A binder for this site on a thiamine-phosphate synthase family protein from uncultured Methanoregula sp. faced a mixed chemical problem. A phenylalanine on a loop and a methionine on a helix offered nonpolar surface, but they lay among aspartates and glutamates, whose charges are costly to remove from water without a polar partner.

Target sequence: MNNPAQERTHVLEMLNGTVMQLAGNLHPDLVPTNGVSFGFALGGARDNDGIASVPGNISLLPGGGLSFQGSCRFGADEEIGRVILTAMKFDPRMRSAAILACTPRAKTVLCDDLFLESASCDRDKNRGAGTMDWGIASCCKRGVPDVIFWRDPEFSRQQVLIFGEEPADVLNNIIMCSNRI

Starting minibinder: MESREEYREKRLEKALEKLNKRYLKKVERVLEKAKKKPDGPEGEERAEKALEKLEEKFKDVYEDILGLQ

A model of the two together, with the target as the first chain:
């Protein structure tokens, strides 16, 4: 049993370390226009203040490589926070997630080559409220899947949510996908 | 004391267990599909080739997980 300050430090260290490992391993096709979102929750987190995330997301540099504005902080990203908080309501151990761009090739790799369990839902930014995303919740009734294919109906964009218990679990799936496209 | 090696071993074991579960689910689906729609020798050959491809993919992911520590 860790004290609260130790757990907060641990969460930040794990997420920061994972974000650094992502650099140099991420295929550009997996990077959304607004950058990759990545988060990790404290155990029992109830709101976004318990979710560590990357301020300003993780973006591609023009010359290659990844860029982010600073160290991970709690409460820095409401969208990834809502994603993780929703998943945790169904499985409290699913404390980490990332949002990536998804091509048809990436979808095939995640489902068919990596054997990941998947679900799909439309993203509707007007249906989320506070700590709950109702679309994501509909995908979690029988447990949190490994990935959710997340379509934005207003823009016909497709993204993928990749879940894990810890950032390293999420990272490993990202790297394995990235290396196969 | 409690070592980084023990932590890595526990994470590796968990990852391989999840992979095995996912792989076996796919194998089961291939076998159930073949059973529900028997097409004679051609159906059996399709199922066998599907299982061979699943095994190749499983081995690839298994090796990646070992290498990722």
């Amino acid at each position: 049993m860790n004290n609260p300050a130790q757990e907060r430090t641990h969460v930040l260290e794990m997420l920061n370390g994972t974000v650094m490992q992502l650099a140099g391993n991420l295929h550009p096709d997996l990077v959304p226009t607004n950058g990759v979102s990545f988060g990790f929750a404290l155990g029992g987190a109830r709101d976004n203040d318990g979710i560590a995330s990357v301020p300003g997301n993780i973006s591609l540099l023009p010359g290659g490589g990844l860029s982010f504005q600073g160290s991970c902080r709690f409460g820095a990203d409401e969208e990834i926070g809502r994603v993780i908080l929703t998943a945790m309501k169904f499985d409290p151990r699913m404390r980490s997630a990332a949002i990536l761009a998804c091509t048809p090739r990436a979808k095939t790799v995640l489902c068919d080559d990596l054997f990941l369990e998947s679900a799909s839902c439309d993203r509707d930014k007007n249906r989320g409220a506070g700590t709950m995303d109702w679309g994501i919740a509909s995908c979690c009734k029988r447990g949190v899947p490994d990935v959710i294919f997340w379509r934005d109906p207003e823009f016909s964009r497709q993204q993928v949510l990749i879940f894990g218990e810890e950032p390293a679990d999420v990272l490993n799936n990202i790297i394995m996908c990235s290396n196969r496209i | 004391m409690e070592s980084r090696e023990e932590y890595r071993e526990k994470r590796l074991e968990k990852a391989l267990e999840k992979l095995n579960k996912r792989y076996l689910k796919k194998v089961e689906r291939v076998l159930e599909k073949a059973k529900k729609k028997p097409d004679g020798p051609e159906g059996e050959e399709r199922a066998e080739k599907a299982l061979e491809k699943l095994e190749e993919k499983f081995k690839d992911v298994y090796e990646d997980i070992l290498g990722l520590q």

The binder had 69 residues, so every higher residue number below belongs to the target. Its two helices met around target F115, with L19, R22, Y23 and K26 on the first and K57, F58 and V61 on the second. The first helix also presented basic side chains to the target's acids, while D64, I65 and L68 on the second covered target M176. All structures and all changes in binding, or their absence, were computed rather than measured. Each variant was compared with its parent, the best design at that point.

## Variant 1: positions 7, 57 and 68

With Y7->F, K57->P and L68->E, computed binding went down. Binder F7 lacked the hydroxyl for a hydrogen bond to E166, P57 lost the salt bridge to D113, and E68 withdrew from I175 and M176. Proline may also have strained the second helix. The starting design remained the parent.

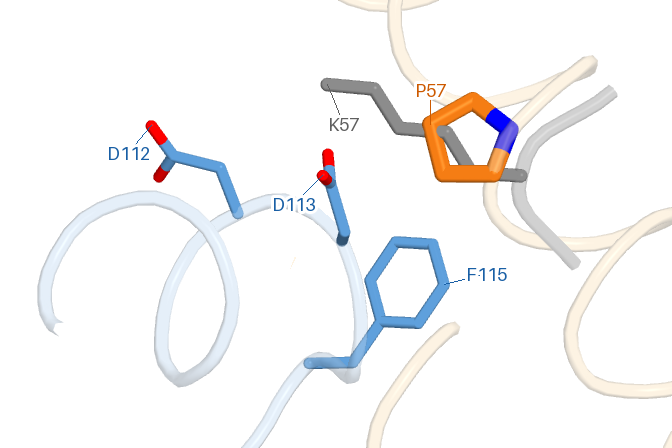
K57->P is shown near target D112, D113 and F115, with the old side chain gray, the new one orange and target residues blue. The close-ups each come from a single predicted structure, whose polar contacts are dashed; only those that persist from model to model count as bonds in the text.

## Variant 2: positions 11 and 19

R11->V and L19->R sent computed binding down. Binder R19 stayed against F115 and added hydrogen bonds to N173 and the L114 backbone, but V11 surrendered the salt bridge to D169. The new bonds may not have repaid that loss, or the cost of placing a charge beside nonpolar surface.

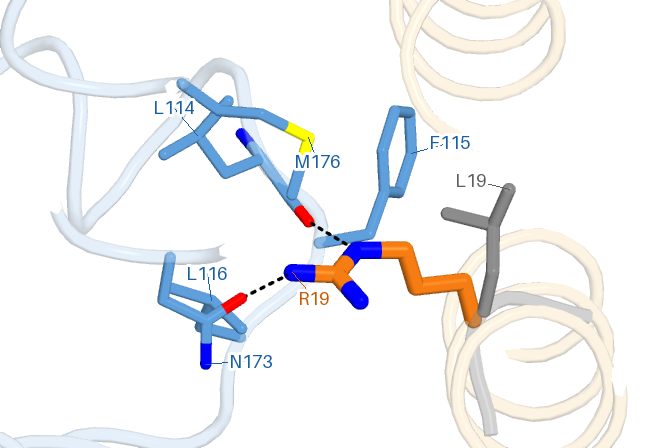
L19->R is shown with target L114, F115, L116, N173 and M176.

## Variant 3: positions 11, 22 and 61

After R11->Q, R22->E and V61->A, computed binding fell sharply. Binder Q11 kept only a hydrogen bond to D169. E22 replaced a salt bridge to D146 with negative charge near both D146 and E117, and the small A61 gave up close packing against L114 and F115. Each change was a plausible liability.

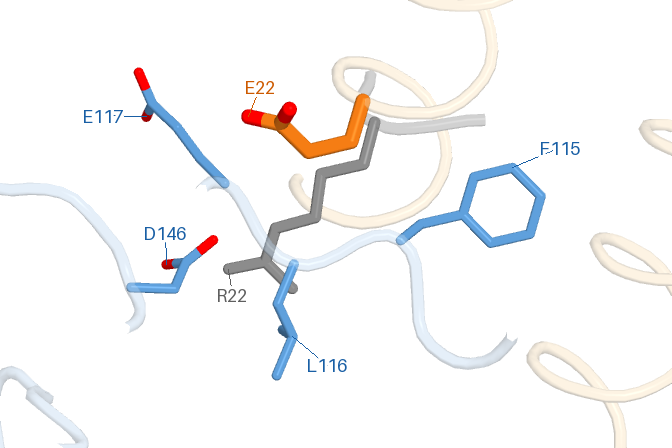
R22->E appears beside target F115, L116, E117 and D146.

## Variant 4: positions 11 and 23

Pairing R11->K with Y23->R lowered computed binding. The contacts did not explain this, since binder K11 still paired with D169 and R23 still lay against F115. Either the shape of arginine at 11 or the aromatic ring at 23 may have mattered.

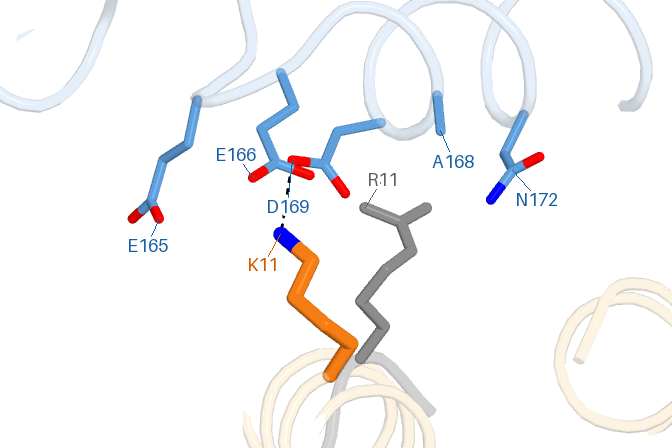
R11->K is drawn with target E165, E166, A168, D169 and N172.

## Variant 5: positions 11 and 64

R11->N with D64->V drove computed binding far down. Binder N11 found no stable partner, and V64 kept contact with M176 but lost the salt bridge to R180. Both helices had thus lost an original ion pair, and new pairings of binder K14 and K18 with D169 apparently could not compensate.

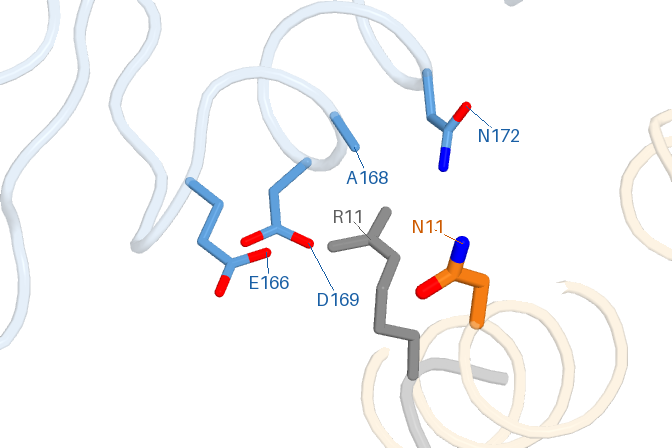
Target E166, A168, D169 and N172 are shown around R11->N.

## Variant 6: positions 11 and 65

When R11->L and I65->T were combined, computed binding dropped. Binder L11 exchanged the D169 salt bridge for nonpolar contact with A168, while the smaller, more polar T65 only grazed M176. Either loss could have accounted for the result.

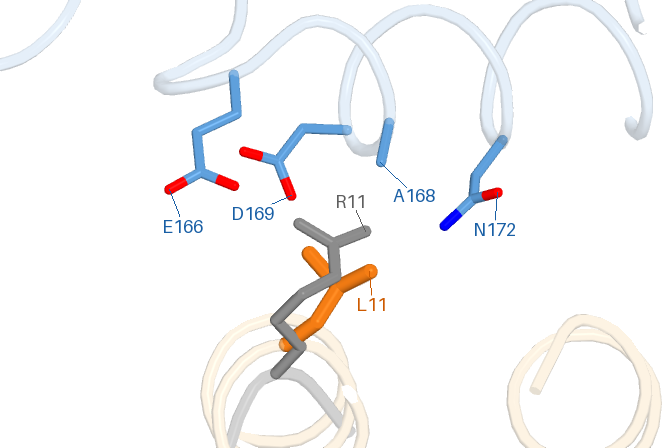
R11->L is shown with target E166, A168, D169 and N172.

## Variant 7: positions 7 and 26

With Y7->H and K26->R, computed binding went up. Binder H7 preserved the hydrogen bond to E166. R26 lay against F115 as lysine had, but also hydrogen-bonded to the backbone of C111, F115 and L116. Arginine's broad guanidinium group suits a loop with exposed carbonyls, although its contribution could not be separated from that of H7. Both mutations passed into the new parent.

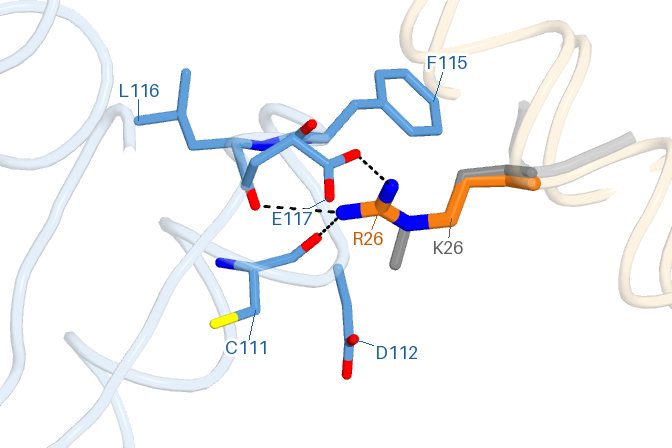
K26->R appears with target C111, D112, F115, L116 and E117.

## Variant 8: positions 22, 26 and 68

R22->M, R26->E and L68->R left computed binding about the same. Binder M22 lost the D146 salt bridge and E26 the backbone hydrogen bonds, though both still touched F115. R68 retained only N172. New bonds from binder K18 to D146 and from K57 to the D112 backbone may have compensated, but the contacts did not fully explain such tolerance. The parent was retained.

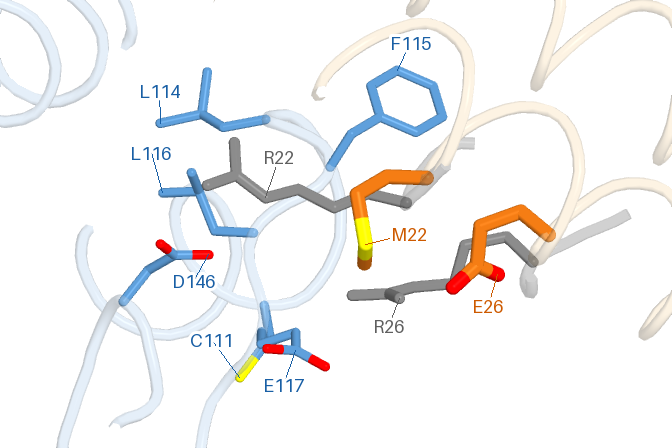
R22->M and R26->E are shown with target C111, L114, F115, L116, E117 and D146.

## Variant 9: positions 22, 29 and 60

After R22->Q, R29->K and D60->E, computed binding was essentially unchanged, and none was kept. Binder Q22 stayed on F115 and hydrogen-bonded to E117, while K18 took over the pairing with D146, suggesting that positive charge at 22 was dispensable. Positions 29 and 60 had little or no target contact before or after.

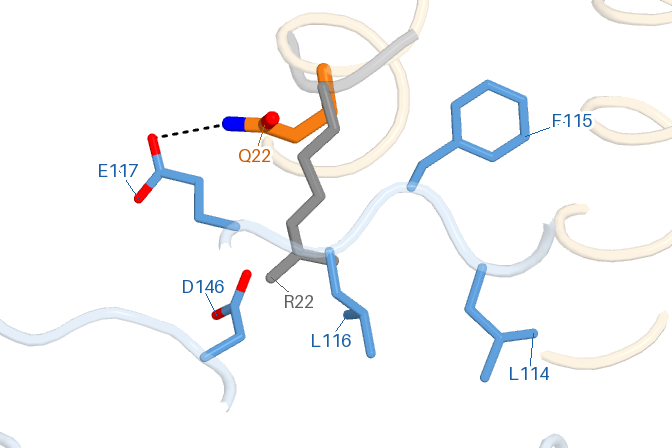
R22->Q is drawn beside target L114, F115, L116, E117 and D146.

## Variant 10: positions 61 and 65

V61->A and I65->V brought computed binding steeply down. Binder A61 touched F115 in place of L114, V65 still reached M176, and nearby L68 lost I175. Trimming side chains one helical turn apart probably loosened the fit over this nonpolar patch.

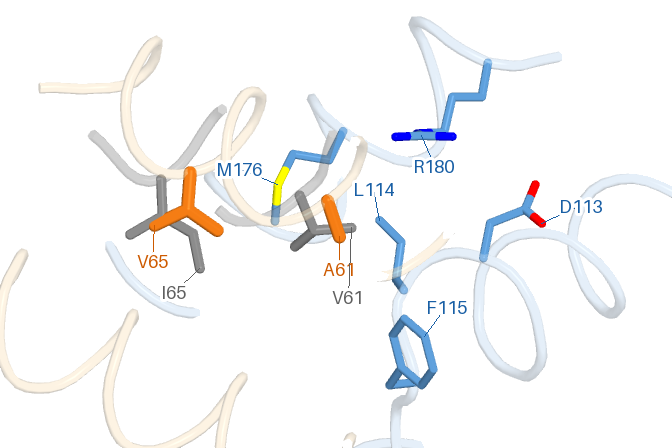
V61->A and I65->V appear with target D113, L114, F115, M176 and R180.

## Variant 11: positions 29 and 58

With R29->K and F58->W, computed binding held roughly level. Binder position 29 remained out of contact, and W58 rested against F115 as phenylalanine had. The larger ring seemed to fit without adding anything, and the parent stood.

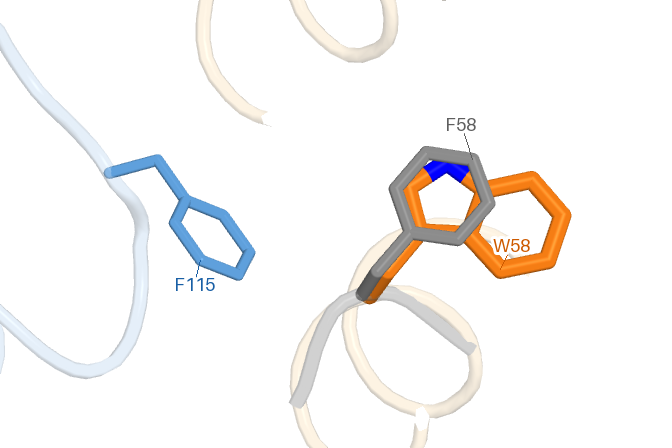
F58->W is shown next to target F115.

## Variant 12: positions 7 and 54

H7->R together with L54->F reduced computed binding. Binder F54 maintained leucine's contact with F115, but R7 lost the hydrogen bond to E166, and neighboring R11 lost its salt bridges to E166 and D169. Arginines a turn apart may have interfered with each other, even opposite an acidic surface.

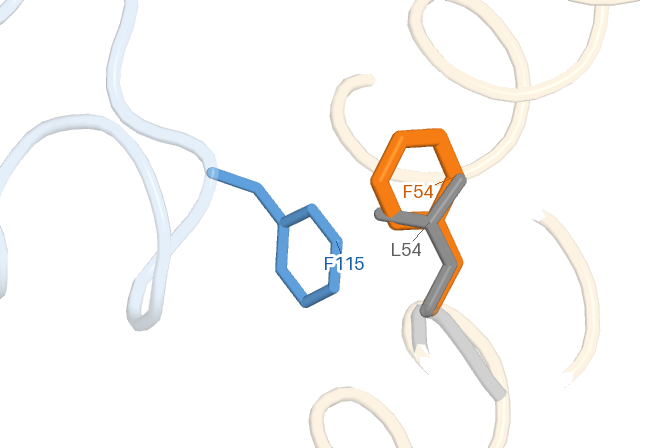
L54->F is drawn with target F115.

## Variant 13: positions 25, 65 and 68

K25->R, I65->M and L68->I made little difference to computed binding and were not carried forward. Binder R25 formed a salt bridge with E117 and M65 kept M176 covered, whereas I68 lost touch with N172, I175 and M176. Gains and losses may have cancelled.

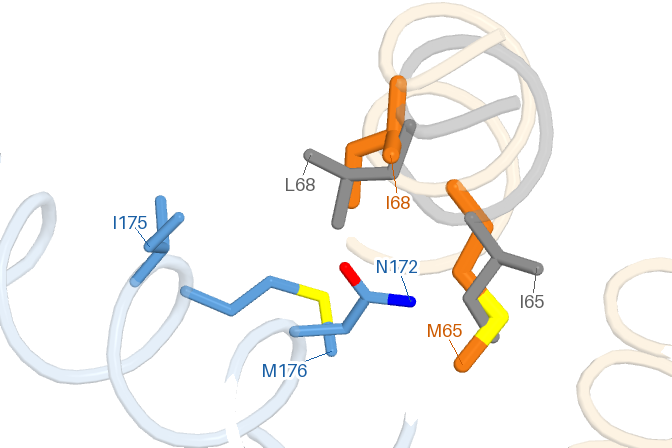
L68->I and I65->M are shown with target N172, I175 and M176.

## Variant 14: positions 18, 26 and 44

On introducing K18->L, R26->A and E44->I, computed binding went down. Binder L18 lost a salt bridge to E165, and A26 still touched F115 but no longer bonded to the loop backbone. Position 44 made no stable target contact in either form, so the lost polar interactions offered the simplest explanation.

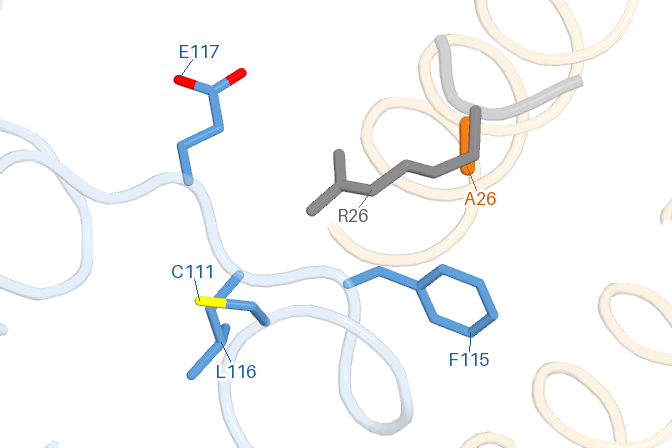
R26->A appears beside target C111, F115, L116 and E117.

## Variant 15: positions 14, 26 and 57

K14->M, R26->K and K57->F moved computed binding down. Binder M14 removed a positive charge from near target R93 but forfeited the salt bridge to E165. K26 bonded to the backbone only at C111, and F57 preserved packing without pairing with D113. Nonpolar bulk seemed a poor substitute for these polar contacts.

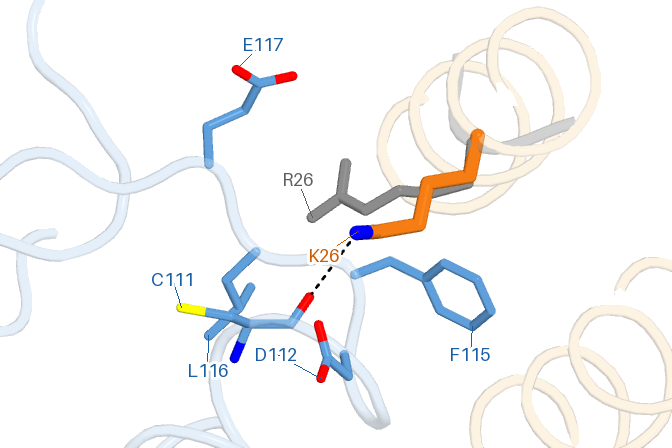
R26->K is shown with target C111, D112, F115, L116 and E117.

## Variant 16: positions 53, 54 and 65

K53->E, L54->S and I65->L raised computed binding, and all three were kept. Binder position 53 remained out of contact, S54 largely released F115, and L65 lay against M176 as isoleucine had. Elsewhere, binder R26 gained a hydrogen bond to the D112 backbone and R11 switched from E166 to E165. Leucine may have suited the helix or the methionine surface better, but the contacts singled out no cause.

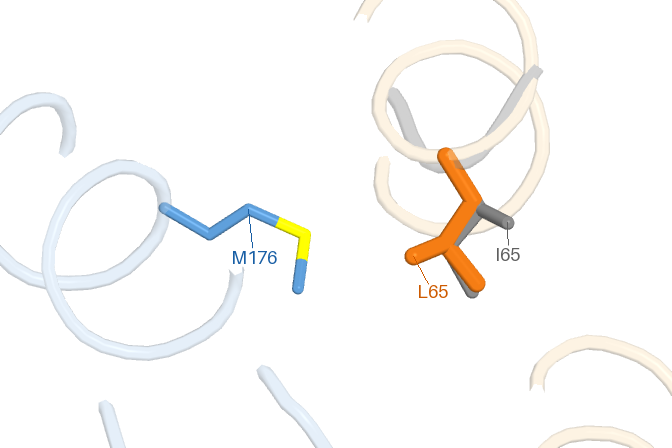
I65->L is drawn beside target M176.

## The resulting design

Variant 16 was the best design overall, with higher computed binding than the start and a confidently predicted interface. It carried Y7->H, K26->R, K53->E, L54->S and I65->L.

Final sequence: MESREEHREKRLEKALEKLNKRYLKRVERVLEKAKKKPDGPEGEERAEKALEESEEKFKDVYEDLLGLQ

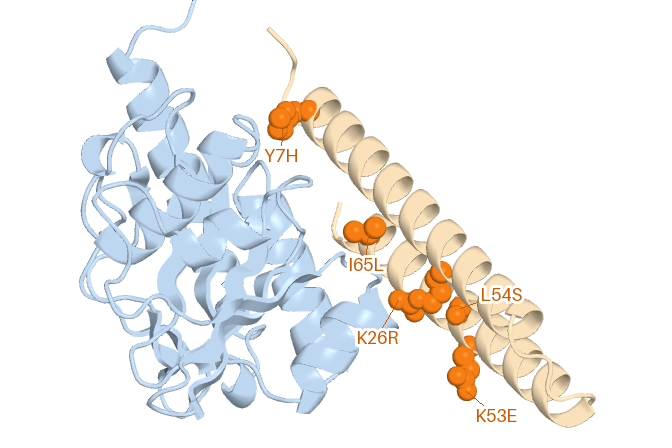
The whole final complex is shown with the target pale blue, the binder pale orange and side chains that differ from the start as orange spheres.

## What the target asked of a binder

Because mutations always came in groups, preferences at single positions remained inferences. The predictions favored enclosing target F115 with binder L19, Y23 and F58 and the long side chains at 22, 26 and 57. Over target L114 and M176, they favored valine at 61 and a sizeable nonpolar residue at 65, where the best design had leucine. Alanine at 61 accompanied a large fall both times, and valine or threonine at 65 appeared only in poorer variants.

Around this core, the predictions favored specific polar partners: histidine or tyrosine at 7 for E166, lysine at 14 for E165, lysine at 57 for D113, aspartate at 64 for R180 and arginine at 11 for D169. Every variant replacing R11 had lower computed binding, even with lysine. Arginine at 26 suited the target's loop backbone, although one combination tolerated glutamate there. Positions 22 and 68 allowed some latitude, and 58 accepted tryptophan. The changes to avoid, by these predictions, were shrinking 61 or 65, placing an acid at 22 near target E117 and D146, putting proline in the second helix, and giving up the ion pairs at 11, 57 or 64.